Mutating a minibinder against the Adhaeribacter Rho-binding antiterminator

The target is the Rho-binding antiterminator from Adhaeribacter, possibly a single domain of it: MKETSDVYQPVDTSFREELLTYAKKRKYVSIQYLTDIREYMSARAIIKEIRADEGAELLLLNTGEEIRLDRIIRVEGKPAPGFEDYFACAC

The starting binder is a 94-residue minibinder: SDELEEAFFDFIDEMYEYLNLAFDEKFSGEYGENPEIVFRGKIAKYSRIAQRLMAAARRAGDRERFENYRELLFHIRNFPYYLRRDVREHRRRQ

The target's site takes in K25 on a helix, the R26, K27 and Y28 loop, strand residues including R44, I46 and K48, and another loop carrying N62 and T63. The binder meets it with helices 1 and 4. Every structure and outcome here is a computational prediction, and nothing has been measured in an assay. Each round mutates the best design so far, called the baseline.

Round 1. Problem: Is E5->Q + F9->I + E64->F worth synthesizing for tighter binding? Solution: No, it probably binds far worse, and has no reliable modelled pose. In the baseline, binder E5 on helix 1 and E64 on helix 4 form salt bridges with target R26 and K25, while F9 on helix 1 rests against R26 and I46. Removing both charges and the ring could loosen this whole end of the interface.

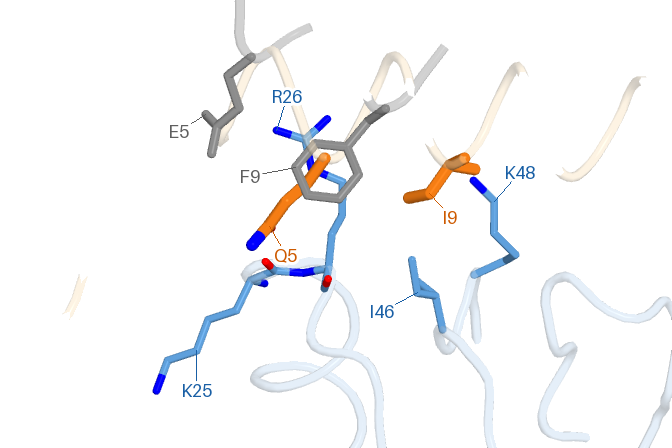
F9->I and E5->Q overlaid on the baseline pose near target K25, R26, I46 and K48, with old side chains gray, new ones orange and target residues blue. The close-ups each come from a single predicted structure, whose polar contacts are dashed; the text goes by what most predictions agree on, which may be fewer bonds.

Round 2. Problem: Should F9->Y + N68->A be considered a downgrade? Solution: Yes, a large predicted downgrade, with the binder's placement left uncertain. N68 on helix 4 hydrogen-bonds to the backbone of target R26 and Y28 and leans on K27. Alanine cannot make those bonds, and tyrosine adds a hydroxyl that may fit poorly near target I46. Either could be responsible.

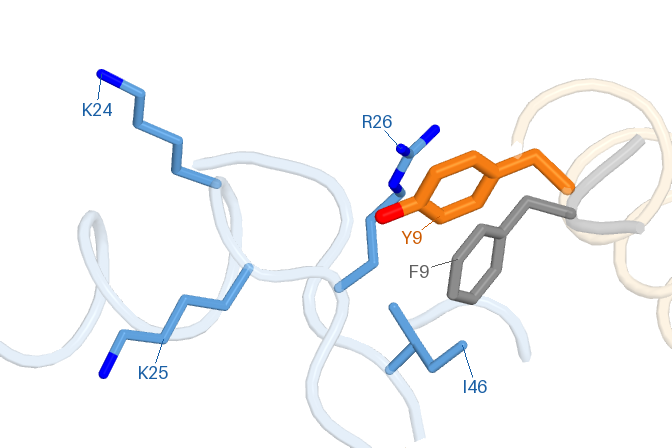
F9->Y overlaid on the baseline pose near target K24, K25, R26 and I46.

Round 3. Problem: True or false: E5->Y + N20->L binds less tightly than the baseline. Solution: True, it is predicted to bind much less tightly, and no convincing complex emerges. Tyrosine gives up the charge that pairs with target R26. At the other end of the helix 1 contact, leucine resembles N20 in size but cannot hydrogen-bond to the backbone of target T63. The helix plausibly loses a tether at each end.

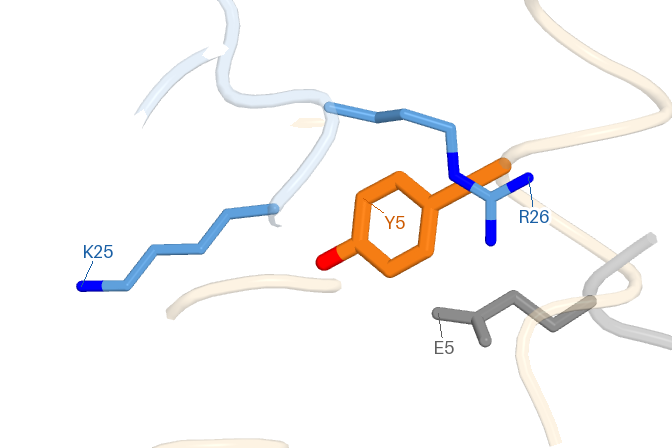
E5->Y overlaid on the baseline pose near target K25 and R26.

Round 4. Problem: If we introduce Y16->F + F74->E, should we expect improvement? Solution: Yes, improvement is expected, and this becomes the baseline. On helix 1, F16 loses the tyrosine's hydrogen bond to target Y28 but still nestles against Y28, N62 and T63, suggesting that the ring matters more than the hydroxyl. Position 74 on helix 4 makes no lasting target contact before or after. The contacts do not reveal which mutation brings the gain.

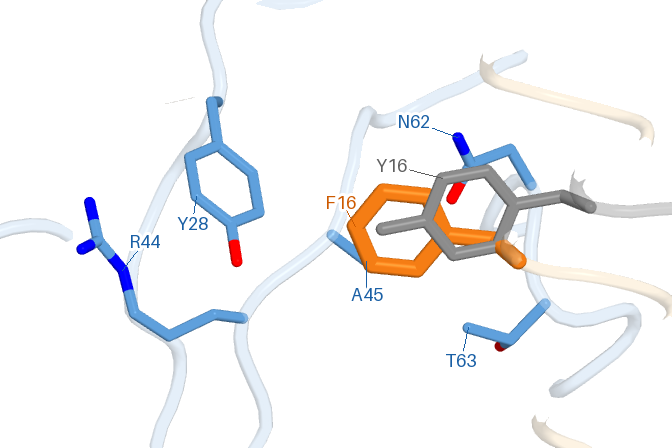
Y16->F with target Y28, R44, A45, N62 and T63.

Round 5. Problem: Does D13->E + E17->H + L72->M strengthen binding? Solution: No, predicted binding gets much weaker, and the pose is unreliable. D13 on helix 1 forms a salt bridge with target K48 and a hydrogen bond with N62, which nearby E17 only grazes. L72 on helix 4 lies against target Y28 and I46. Glutamate keeps the charge and methionine stays hydrophobic, but their extra length may spoil a close fit.

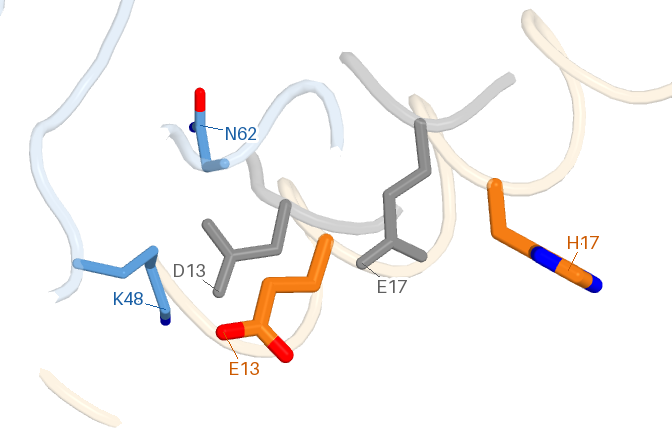
D13->E and E17->H overlaid on the baseline pose near target K48 and N62.

Round 6. Problem: Would F16->Y + E64->Q + N68->M bind better or worse? Solution: Far worse, by prediction, with no dependable pose. The starting binder docks with Y16, so its return is unlikely to explain everything. More suspect are glutamine, which neutralizes the partner of target K25, and methionine, which cannot reproduce the amide's bonds to the target's R26 and Y28 backbone.

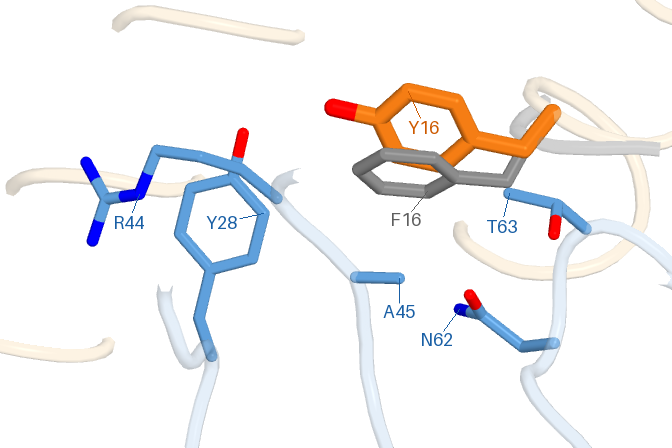
F16->Y overlaid on the baseline pose near target Y28, R44, A45, N62 and T63.

Round 7. Problem: Is E6->D + A22->R + D86->V worth making for tighter binding? Solution: Yes, likely worth it: predicted binding improves, and all three mutations carry forward. The shorter D6 on helix 1 keeps the salt bridge to target R26. Neither position 22, in a loop, nor 86, on helix 4, steadily touches the target. Binder E5 now also presses against R26, and D13 against K48 and N62. Helix 1 may be seated more snugly, though no single mutation can be credited.

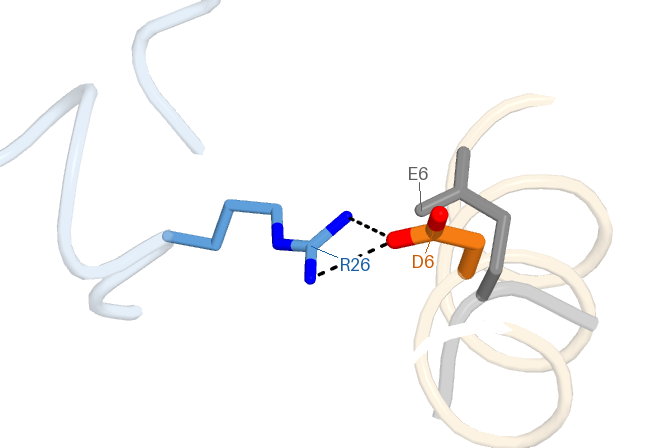
E6->D with target R26.

Round 8. Problem: Is F9->L + D13->S + H75->N a downgrade from the baseline? Solution: Yes, a steep one in the prediction, which finds no trustworthy pose. Leucine lacks the flat face that F9 offers target R26 and I46, and serine has no charge for K48. On helix 4, H75 both lies against target Y28 and hydrogen-bonds to it, and the smaller asparagine may fall short there.

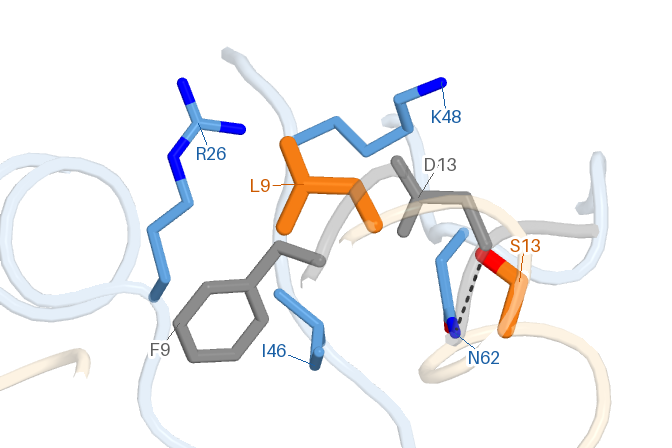
D13->S and F9->L with target R26, I46, K48 and N62.

Round 9. Problem: True or false: E64->K + E71->R weakens binding. Solution: True, modelled binding is far weaker and the docking uncertain. These helix 4 glutamates pair with target K25 and R44 respectively, and E71 also contacts Y28. Reversing both charges sets positive against positive, so repulsion is the likely cause.

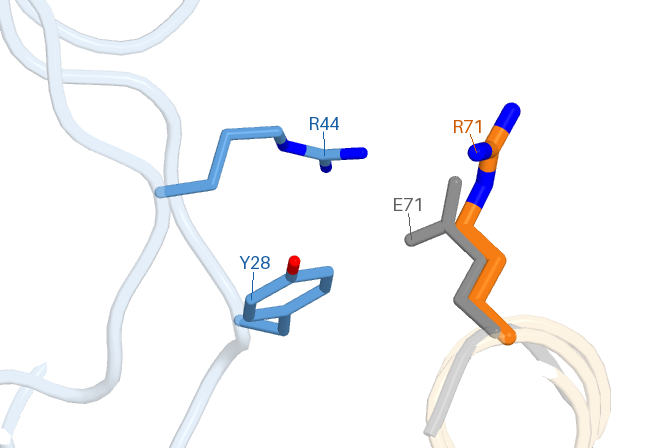
E71->R overlaid on the baseline pose near target Y28 and R44.

Round 10. Problem: Should we expect E5->D + D13->L to improve the binder? Solution: No, expect a sharp decline, with no well-defined pose. Aspartate keeps the charge at position 5 but may not reach along target R26 as glutamate does. Leucine at 13 can make neither the salt bridge to target K48 nor the hydrogen bond to N62, which seems the costlier change.

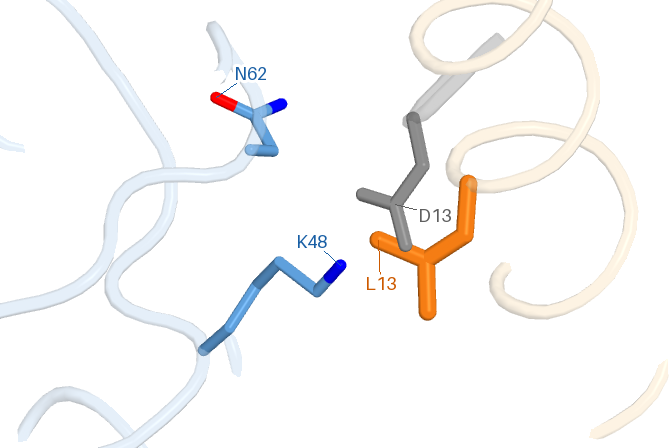
D13->L with target K48 and N62.

Round 11. Problem: Does F16->R + E64->T + L72->Q strengthen binding? Solution: No, computed binding gets much weaker, and the binder finds no clear placement. F16 sits among target Y28, A45, N62 and T63, and L72 also touches Y28. Charged and polar replacements probably suit this packed patch poorly, especially with target R44 nearby. Threonine also forfeits the salt bridge to K25.

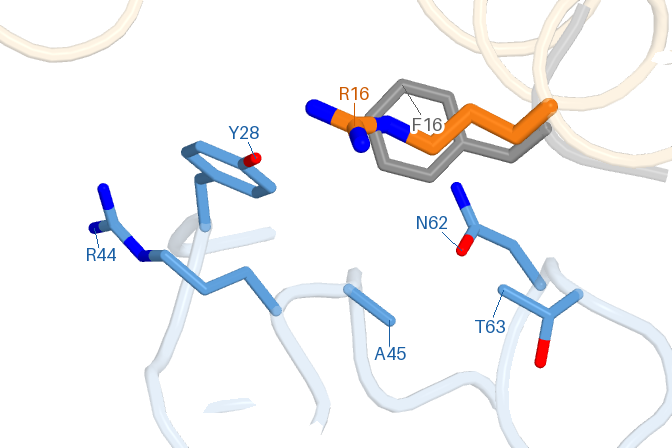
F16->R overlaid on the baseline pose near target Y28, R44, A45, N62 and T63.

Round 12. Problem: Would F9->N + I12->T bind better or worse than the baseline? Solution: Much worse, according to the prediction, and without a credible pose. F9 covers target R26 and I46, while I12, a turn along helix 1, just brushes I46 and N62. Smaller, polar side chains at both positions probably leave I46 short of hydrophobic cover.

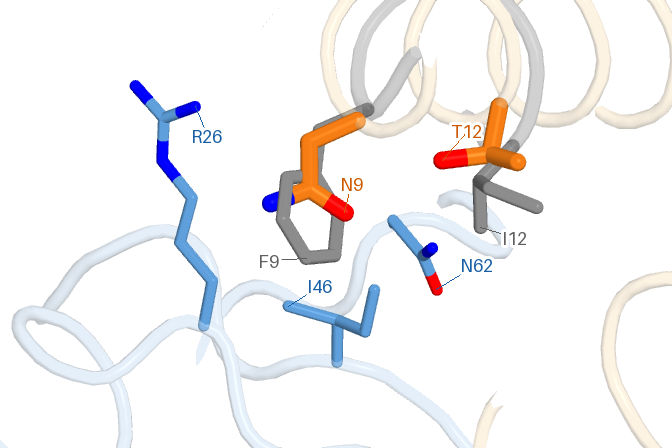
F9->N and I12->T with target R26, I46 and N62.

Round 13. Problem: Is D13->W + E17->Q + E71->W worth synthesizing? Solution: No, it probably binds far worse, and its modelled position is unreliable. The tryptophans remove the salt bridges to target K48 and R44, and their bulk may crowd N62 and Y28. E17 only skims target N62 and T63, so its replacement is the weakest suspect.

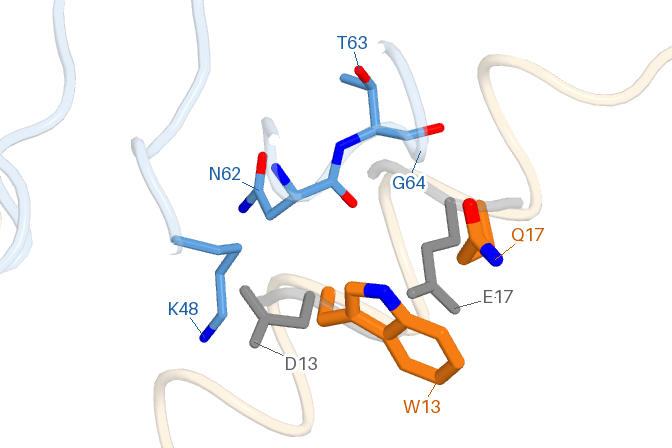
D13->W and E17->Q overlaid on the baseline pose near target K48, N62, T63 and G64.

Round 14. Problem: Should D6->N + F16->H + N20->Q count as a downgrade? Solution: Yes, a large predicted downgrade, although the binder still docks. N6 trades the salt bridge to target R26 for a hydrogen bond. H16 touches target N62 and T63 but loses Y28 and A45. Q20 keeps the bond to T63's backbone but no longer rests against that residue. The packing that E5 and D13 gained in round 7 also disappears, suggesting that similar-looking substitutions together loosen helix 1.

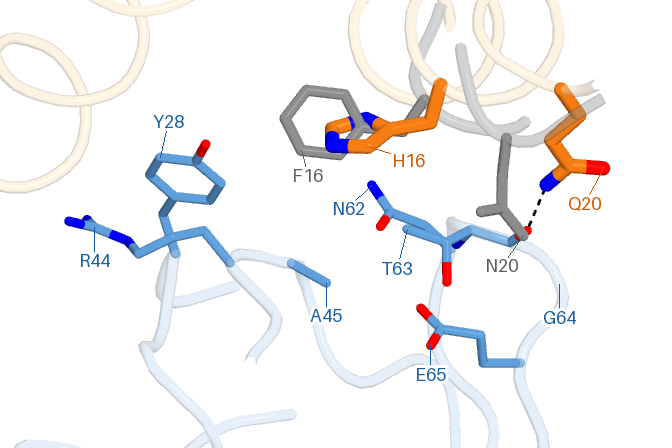
F16->H and N20->Q with target Y28, R44, A45, N62, T63 and E65.

Round 15. Problem: True or false: E17->R + H75->E binds less tightly than the baseline. Solution: False, it is predicted to bind more tightly and becomes the baseline. R17 stays at the fringe of target N62 and T63, and E75 keeps the histidine's packing and hydrogen bond with target Y28. Another acid may suit this basic surface, but the unchanged contacts do not explain the gain.

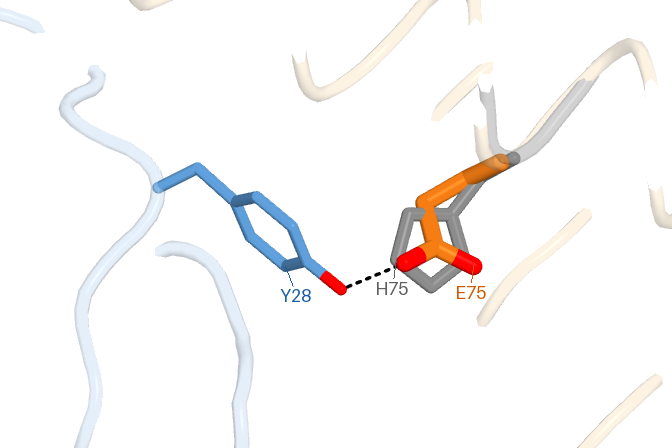
H75->E with target Y28.

Round 16. Problem: If we introduce E64->D + L72->W, should we expect improvement? Solution: No, expect a large decline, with no secure pose. Aspartate remains acidic but may be too short to reach target K25. Tryptophan may overfill the space that L72 occupies against target Y28 and I46.

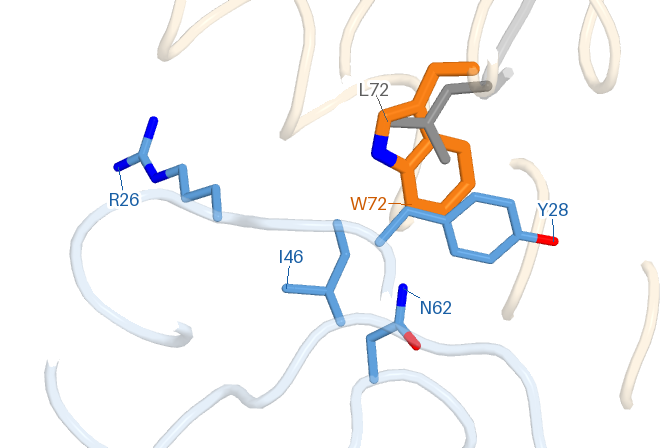
L72->W overlaid on the baseline pose near target R26, Y28, I46 and N62.

The best design comes from round 15 and carries E6->D + Y16->F + E17->R + A22->R + F74->E + H75->E + D86->V. It is predicted to bind far better than the start, with a confidently modelled interface: SDELEDAFFDFIDEMFRYLNLRFDEKFSGEYGENPEIVFRGKIAKYSRIAQRLMAAARRAGDRERFENYRELLEEIRNFPYYLRRVVREHRRRQ

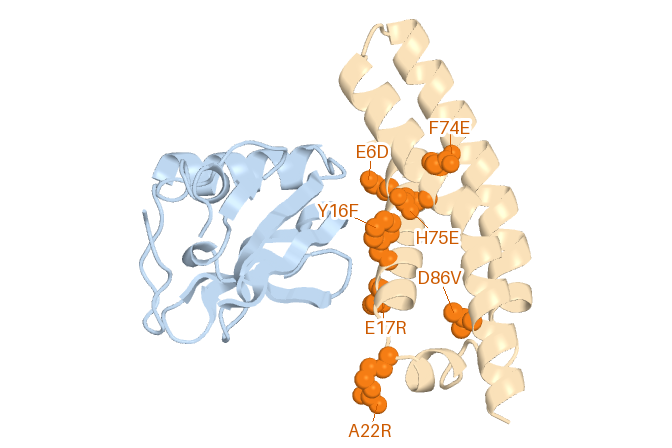
The final complex, with the target pale blue, the binder pale orange and side chains that differ from the start as orange spheres.

What does this target want? Every round changes several residues, so preferences at individual positions are inferences. The predictions favor a hydrophobic center, with binder F9 against target R26 and I46, F16 among Y28, A45, N62 and T63, and L72 against Y28 and I46.

Around that center they favor acids facing the target's basic residues: E5 and D6 for R26, D13 for K48, E64 for K25 and E71 for R44. Binder E75 hydrogen-bonds to target Y28, while the short amides of N20 and N68 grip the target's backbone at T63 and at R26 and Y28.

The predictions disfavor neutralizing or reversing those acids, removing the amides, and putting polar or oversized residues in the center. Even keeping the charge is no guarantee: shortening position 6 is part of an improvement, whereas length changes at 5, 13 and 64 appear only in variants predicted to bind far worse.